# Designing a nanobody against bacterial cytidine deaminase

Target, bacterial cytidine deaminase: MKVDDILIEKARQAREHAYAPYSGFKVGAALLAQNGEIYTGCNVENASYGLTSCAERNAVFKAVCAGERKFERLALVTDLVNPAAPCGACRQVLAEFAPDLTVIMANTRGEKRITTVRELLPYAFTPADLKEVSNSYRLIEQK

Starting nanobody, numbered sequentially along the chain: QVQLQESGGGLVQPGGSLRLSCAASGTTVRDNNMGWYRQAPGKERELVASISISGALRYAESVEGRFTISRDNVKNTLYLQMNSLKPEDTAMYYCRDIILQSWGQGTQVTVSS

The two are predicted to dock like this:
């Protein structure tokens, strides 16, 4: 059994727990850490839509809270004919930890597409950009 | 069905070397997260060395610099080269497919004068 098939199946199982009463759009995620642990997530909607948390974000937060910050593959499962990509906010969350992360976008019908976070979010704002900005700002203020 | 068959254990004097092999079937060592674990009597099973999908290596502090994990994708075999062996390395050594959580039967390594 290939690793990507294992991740897709775990994401599919996680999708079954999605809390999506407002959209009906259920997403599951399975995140593979460098140590071989798999962290799953599903989307959790809120009546205040801006508080909704996506499946991949919940998987990342679960992993970070467990002490894991190095990630190698992510599977996302939706039931769309064309497998859905992460939303822009979640692309930024993923880019914080793993800009080279392989992302498997799959549906429940056997279709999949494979990409990377770097391809999904070119020119992402990164921690390095913050250091550069902070250093420039401190130099100006010291004058 | 995943099957992992370890070999290469035995009795060796301190400072000696052994090479453990793990022949895999029903899974691949390439593009997988594979590891060697060990368990001394009365102790918990512990990670010795692992290699991730991307090839990132991890070693227990007690073996770093002495042990080397590797894989042969053609033979579908995982290796552990163990150099400068110490009595503390005495344990049953297990091969593991970390993602499928499958274990081999183990091979005994005994380091004694």
């Amino acid at each position: 059994m290939k690793v990507d098939d294992i991740l897709i199946e775990k994401a599919r199982q996680a999708r079954e727990h999605a809390y999506a009463p407002y959209s009906g759009f259920k997403v599951g995620a399975a995140l593979l850490a460098q140590n071989g642990e798999i962290y799953t997530g599903c989307n959790v909607e809120n009546a205040s839509y801006g508080l909704t948390s996506c499946a991949e974000r919940n998987a990342v937060f679960k992993a970070v809270c467990a002490g894991e910050r190095k990630f190698e593959r992510l599977a996302l499962v939706t039931d769309l004919v064309n497998p859905a990509a992460p939303c822009g906010a979640c692309r930024q969350v993923l880019a914080e930890f793993a800009p080279d992360l392989t992302v498997i976008m799959a549906n429940t019908r056997g279709e999949k597409r494979i990409t990377t976070v770097r391809e999904l979010l070119p020119y992402a704002f990164t921690p390095a950009d913050l250091k550069e900005v902070s250093n420039s700002y401190r130099l100006i203020e010291q004058k | 069905q995943v099957q992992l068959q370890e070999s290469g254990g035995g009795l060796v004097q301190p400072g000696g070397s052994l090479r453990l092999s793990c022949a895999a079937s029903g899974t691949t060592v390439r593009d997988n997260n594979m590891g060697w674990y060990r368990q001394a009597p009365g102790k918990e099973r512990e990670l010795v060395a692992s290699i991730s999908i991307s090839g990132a290596l991890r070693y227990a502090e007690s073996v770093e610099g002495r042990f080397t994990i590797s894989r042969d994708n053609v033979k579908n075999t995982l290796y552990l080269q163990m150099n400068s062996l110490k009595p503390e390395d005495t344990a049953m050594y297990y091969c593991r497919d970390i993602i499928l959580q499958s274990w081999g039967q183990g091979t005994q390594v005994t380091v004694s004068s």

All structures and binding changes here are computed predictions, not measurements.

## Serine 52 to threonine, isoleucine 99 to valine

Problem: Are these substitutions likely to make the binder stickier than the starting design?

Solution: No, it is predicted to be far less sticky, so the starting design stays. Beforehand, Ser52 in CDR2 touches target Gln34 and hydrogen-bonds to target Glu72, while Ile99 in CDR3 meets target Val3 and Leu32. The variant has no reliable modelled placement, and neither substitution can be blamed alone.

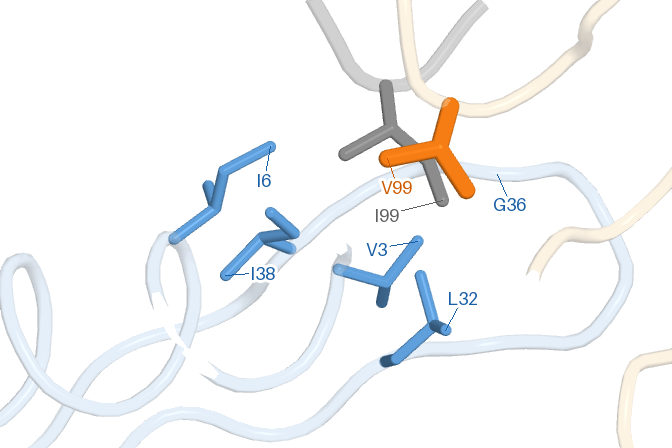
Isoleucine 99 to valine near target Val3, Ile6 and Leu32, with the old side chain gray, the new one orange and target residues blue. The close-ups each come from a single predicted structure, whose polar contacts are dashed; a bond that most other predictions lack is treated as absent in the text.

## Asparagine 33 to valine

Problem: Does this CDR1 variant outperform the starting design?

Solution: Yes, it is predicted to bind better and becomes the best design so far. Val33 gives up asparagine's hydrogen bond to the target Gln34 backbone but still rests against target Gly36. The binder's Ser54 gains a backbone hydrogen bond to target Glu72, while its Ile53 leaves target Val3. A nonpolar group may suit the surface beside a glycine, which has no side chain to cover it.

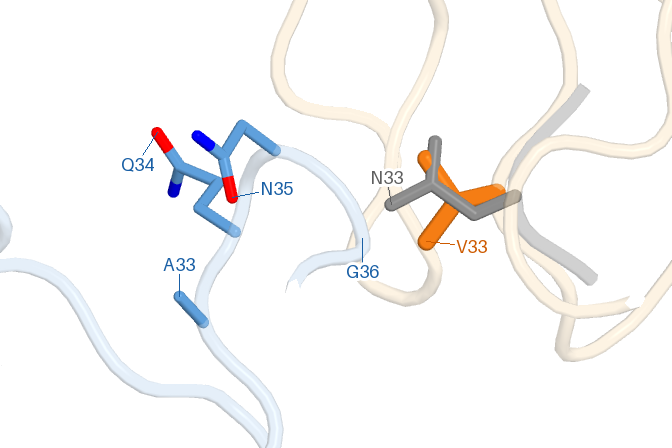
Asparagine 33 to valine near target Gln34 and Gly36.

## Glycine 26 to leucine, alanine 56 to proline

Problem: Does this variant hold the target more tightly than the best design so far?

Solution: Seemingly not; its predicted grip loosens, and it is dropped. Leu26 in CDR1 turns a faint contact with target Met1 into a backbone hydrogen bond. Pro56 in CDR2 keeps alanine's contact with target Gln34, but the binder's Ile53 loses its backbone bond to target Glu72. Rigid proline may distort the loop, though the pair leaves this uncertain.

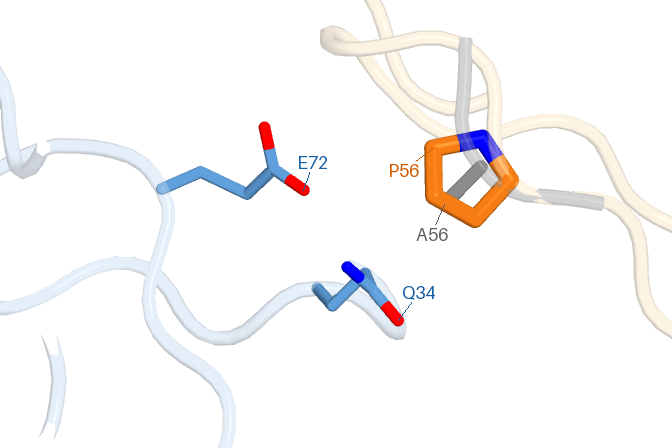
Alanine 56 to proline near target Gln34 and Glu72.

## Serine 54 to lysine, isoleucine 99 to valine

Problem: I need a binder at least as good as the best design so far. Does this variant qualify?

Solution: Yes, it surpasses that bar in the prediction, and both substitutions carry forward. Lys54 in CDR2 keeps the backbone bond to target Glu72, trades serine's side-chain bond for packing against it, and hydrogen-bonds to the target Asp100 backbone. A long, positive side chain plausibly suits these acidic neighbors. Val99 retains target Val3 and Leu32 but loses Ile6, and the binder's Ile53 leaves target Leu32. Neither substitution earns the credit alone.

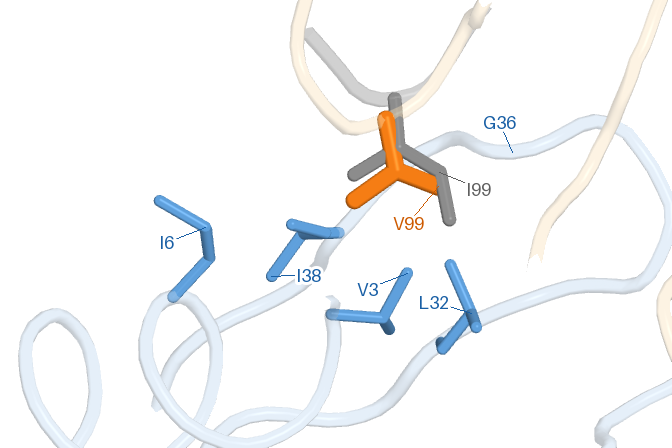
Isoleucine 99 to valine near target Val3, Ile6 and Leu32.

## Valine 33 to alanine, isoleucine 98 to phenylalanine

Problem: Is this pair likely to make the binder stickier?

Solution: No, it is likely far less sticky and is discarded. Beforehand, Val33 lies against target Gly36, and Ile98 in CDR3 grazes target Asn35 and Gly36. Shrinking one and enlarging the other may spoil their shared fit, but no dependable complex emerges to show how.

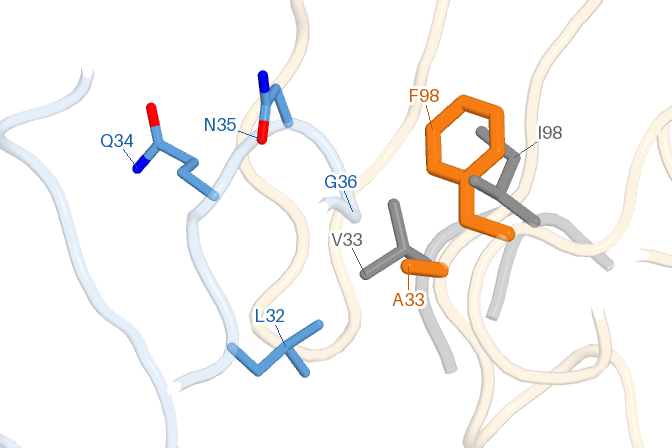
Valine 33 to alanine and isoleucine 98 to phenylalanine near target Asn35 and Gly36.

## Lysine 54 to tyrosine

Problem: Does this CDR2 variant outperform the best design so far?

Solution: No, it is predicted to underperform, so lysine stays. Tyr54 keeps the contacts with target Glu72 and Asp100 and adds hydrogen bonds to target Glu72 and Thr102. Losing the positive charge beside two acidic residues may cost more than those bonds repay.

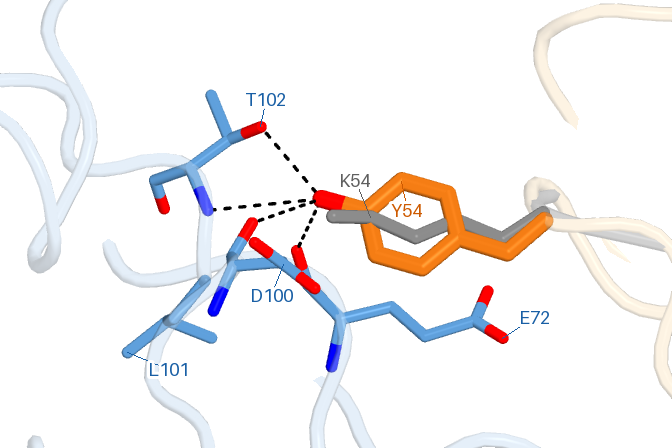
Lysine 54 to tyrosine near target Glu72, Asp100 and Thr102.

## Lysine 54 to arginine, leucine 100 to isoleucine

Problem: Does this variant hold the target more tightly?

Solution: Seemingly not; its predicted grip stays similar, and neither substitution is adopted. Arg54 preserves lysine's charge and contacts and also leans against target Asp100. In CDR3, Ile100 meets target Met1 where leucine met target Ile6. The tie is consistent with charge mattering at position 54, although opposing effects could cancel.

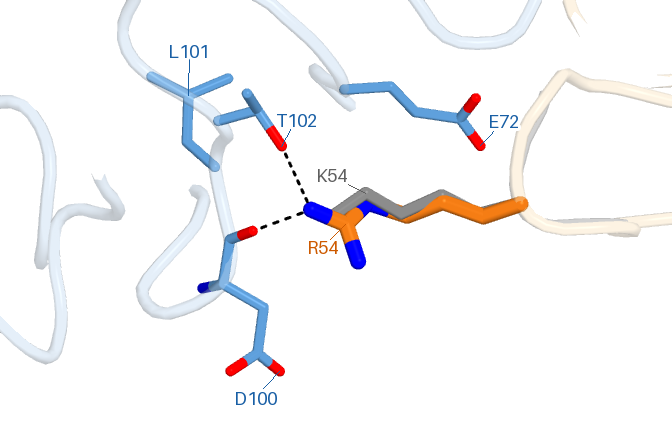
Lysine 54 to arginine near target Glu72 and Asp100.

## Serine 52 to glutamate, arginine 58 to glutamine

Problem: Does this CDR2 variant at least match the best design so far?

Solution: No, it falls far short in the prediction and is set aside. Ser52's contacts with target Gln34 and Glu72, and Arg58's brush with target Asn35, give way to an uncertain binding position. Glu52 may repel target Glu72, and losing arginine makes the loop more negative still.

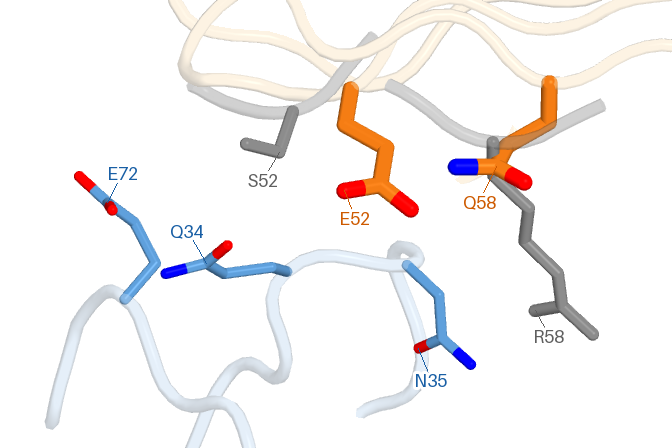
Serine 52 to glutamate and arginine 58 to glutamine near target Gln34, Asn35 and Glu72.

## Arginine 30 to lysine, asparagine 32 to glycine

Problem: Are these CDR1 substitutions likely to make the binder stickier?

Solution: Yes, it is likely stickier and becomes the best design so far. Position 30 makes no lasting contact either way, and Gly32 only skims target Val3, which asparagine pressed against. Elsewhere, the binder's Asp31, Val99 and Leu100 gain contacts with target Met1, Ile6 and Lys2 respectively, while its Ile53 leaves target Arg73. Glycine may let the loops settle against the target's first helix, though it is not tested alone.

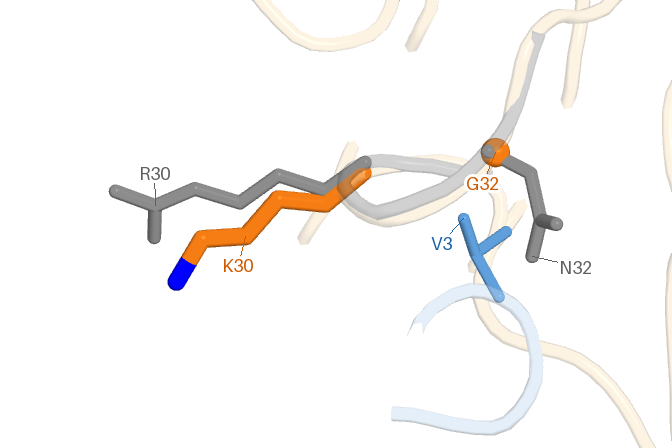
Arginine 30 to lysine and asparagine 32 to glycine, with target Val3.

## Valine 33 to asparagine

Problem: Does this CDR1 variant outperform the best design so far?

Solution: No, its predicted binding is weaker, so valine stays. Asn33 regains the hydrogen bond to the target Gln34 backbone but loses target Gly36. The binder's Ser52 also leaves target Gln34, while its Val99 gains target Leu32. Valine now beats asparagine in two backgrounds, suggesting that nonpolar fit outweighs this hydrogen bond.

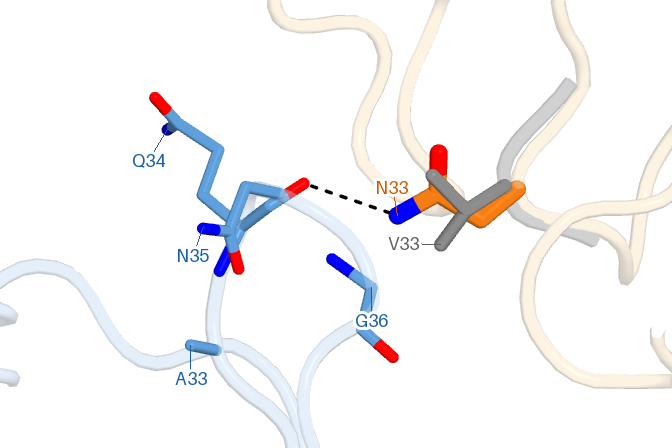
Valine 33 to asparagine near target Gln34 and Gly36.

## Valine 99 to phenylalanine

Problem: Does this CDR3 variant hold the target more tightly?

Solution: Seemingly not; its predicted grip loosens greatly, and valine is kept. Phe99 retains target Val3 and Ile6 and exchanges Gly36 for Leu32 and Ile38, but the binder's Leu100 loses target Ile6. The ring suits this greasy patch chemically, yet is probably too bulky for it.

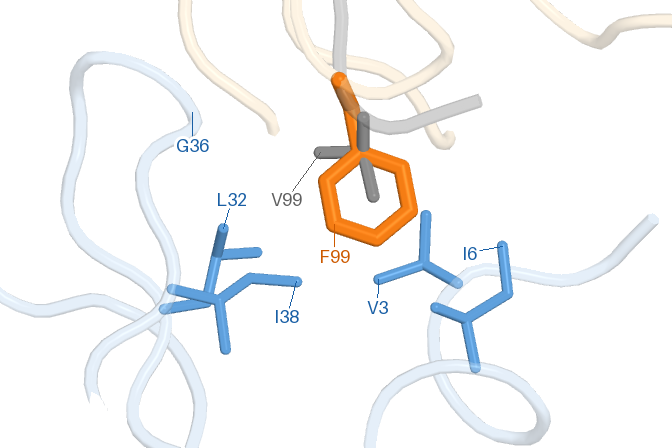
Valine 99 to phenylalanine near target Val3, Ile6, Leu32 and Ile38.

## Valine 33 to alanine

Problem: Is this CDR1 variant at least as good as the best design so far?

Solution: No, it is predicted to fall far short and is dropped. Ala33 loses valine's contact with target Gly36 and finds no other, although the binder's Ile53 and Val99 both gain target Leu32. Being nonpolar is apparently not enough: the side chain must also fill the space.

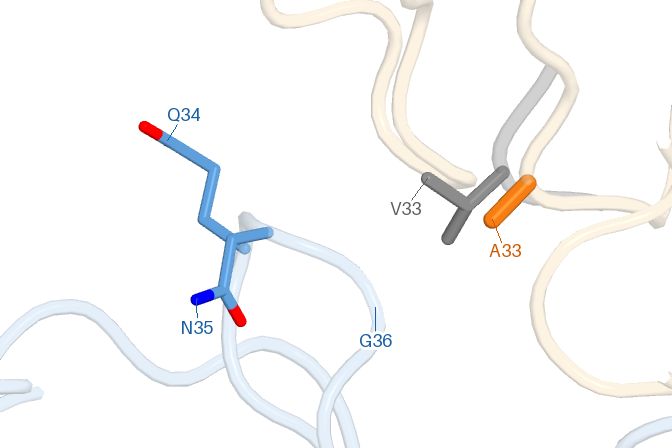
Valine 33 to alanine near target Gln34 and Gly36.

## Aspartate 31 to tryptophan

Problem: Is this CDR1 substitution likely to make the binder stickier?

Solution: No, it is likely less sticky, so aspartate remains. Both side chains lie against target Met1, and the large ring gains no new partner. The contacts do not explain the decline.

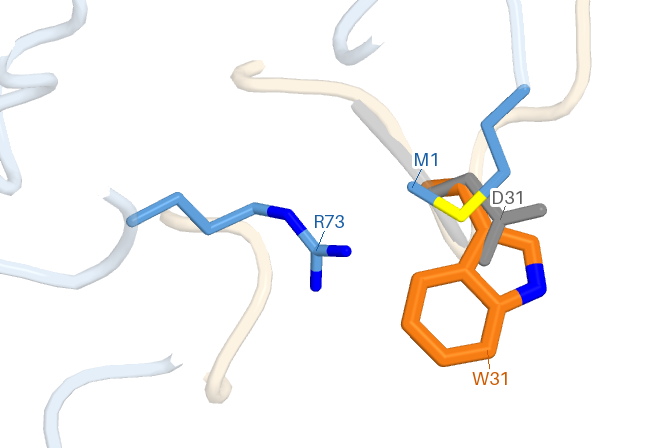
Aspartate 31 to tryptophan near target Met1 and Arg73.

## Serine 52 to glycine, isoleucine 53 to valine

Problem: Does this CDR2 variant outperform the best design so far?

Solution: No, it is predicted to underperform badly and is discarded, with no trustworthy placement on the target. Glycine removes Ser52's side chain beside target Gln34 and Glu72. Valine shortens Ile53, which touches target Val3 and bonds through its backbone to target Glu72. Every variant replacing Ser52 fares this way, suggesting its small hydroxyl side chain matters, but each carries a second substitution.

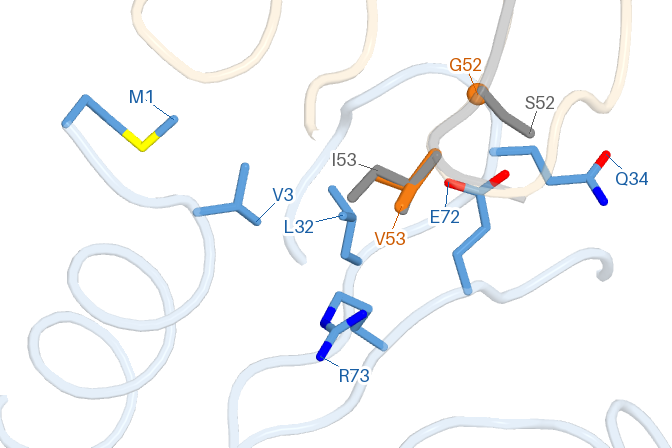
Serine 52 to glycine and isoleucine 53 to valine near target Val3, Gln34 and Glu72.

## Glycine 32 to isoleucine

Problem: Does this CDR1 variant hold the target more tightly?

Solution: Seemingly not; its predicted grip is much looser, so glycine stays. Ile32 loses even glycine's light touch on target Val3. The binder's Asp31, Val99 and Leu100 lose target Met1, Val3 and Lys2 respectively, while its Ile53 gains target Leu32. A branched side chain may reshape the loop and displace its neighbors.

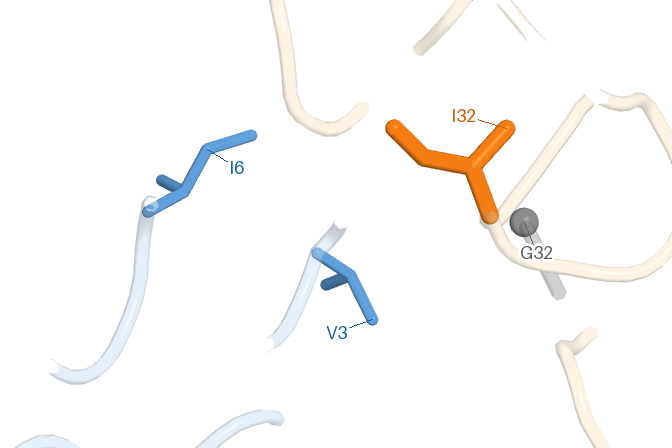
Glycine 32 to isoleucine near target Val3 and Ile6.

## Alanine 56 to glutamine, valine 99 to methionine

Problem: Does this variant at least match the best design so far?

Solution: No, its predicted binding falls far short, and neither substitution is kept. Gln56 touches target Gln34, as alanine does. Met99 retains target Val3 and Ile6 but swaps Gly36 for Leu32, and the binder's Asp31 loses target Met1. Excess length at position 99 would fit the phenylalanine result, though Gln56 may contribute.

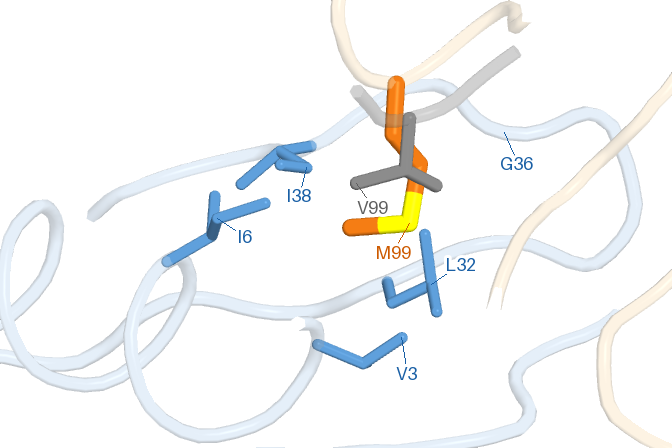
Valine 99 to methionine near target Val3, Ile6, Leu32 and Gly36.

## Glycine 26 to leucine, glycine 32 to leucine

Problem: Are these CDR1 substitutions likely to make the binder stickier?

Solution: No, it is likely far less sticky and is dropped. Like the glycines, Leu26 only grazes target Lys2 and Leu32 only grazes target Val3, while the binder's Gln1 gains a backbone hydrogen bond to target Lys2. These contacts do not explain the loss; the loop may need glycine's flexibility.

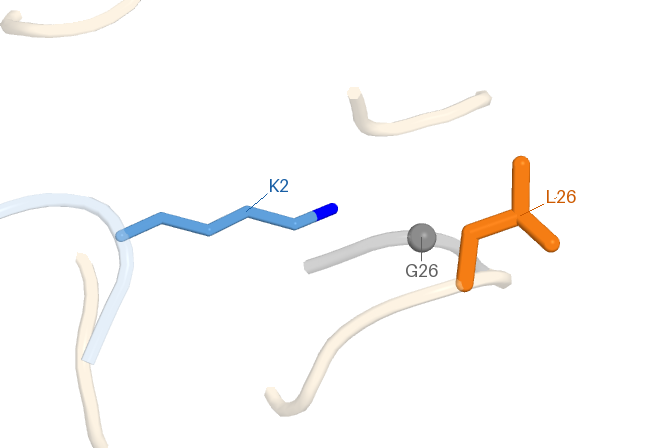
Glycine 26 to leucine near target Lys2.

## The final design

The overall best design is predicted to bind far better than the start, with a confidently modelled interface. It carries arginine 30 to lysine, asparagine 32 to glycine, asparagine 33 to valine, serine 54 to lysine and isoleucine 99 to valine.

Final sequence: QVQLQESGGGLVQPGGSLRLSCAASGTTVKDGVMGWYRQAPGKERELVASISIKGALRYAESVEGRFTISRDNVKNTLYLQMNSLKPEDTAMYYCRDIVLQSWGQGTQVTVSS

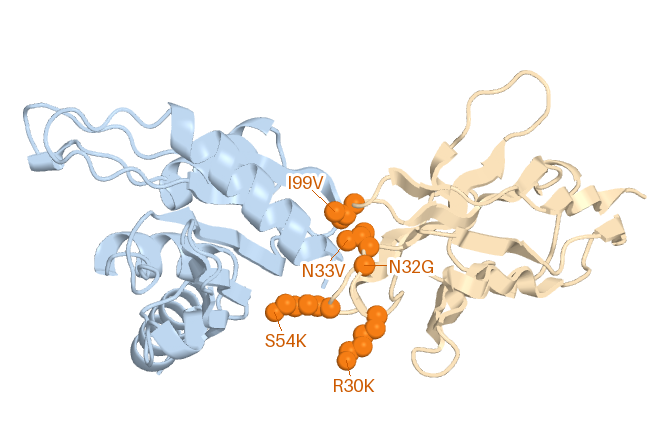
The final complex, with the target pale blue, the binder pale orange and the side chains that differ from the start as orange spheres.

## What this target wants from a binder

The predictions favor compact nonpolar side chains against the target's first helix and Gly36. Binder Val33 and Ile98 cover target Gly36, Val99 spans target Val3, Ile6 and Gly36, and Leu100 meets target Lys2 and Ile6. Glycine at binder position 32 seems to help its neighbors fit, including Asp31 against target Met1.

Around target Glu72, they favor binder Ser52 for its hydrogen bond, Ile53 for its backbone bond and its contact with target Val3, and a positive side chain at 54, lysine or possibly arginine, reaching target Asp100. Binder Ala56 and Arg58 complete the interface at target Gln34 and Asn35.

They disfavor tryptophan at binder position 31, bulk at 32 or 99, alanine or asparagine at 33, tyrosine at 54 and, on evidence from paired substitutions only, replacing Ser52. Extra contacts or hydrogen bonds alone do not ensure better predicted binding.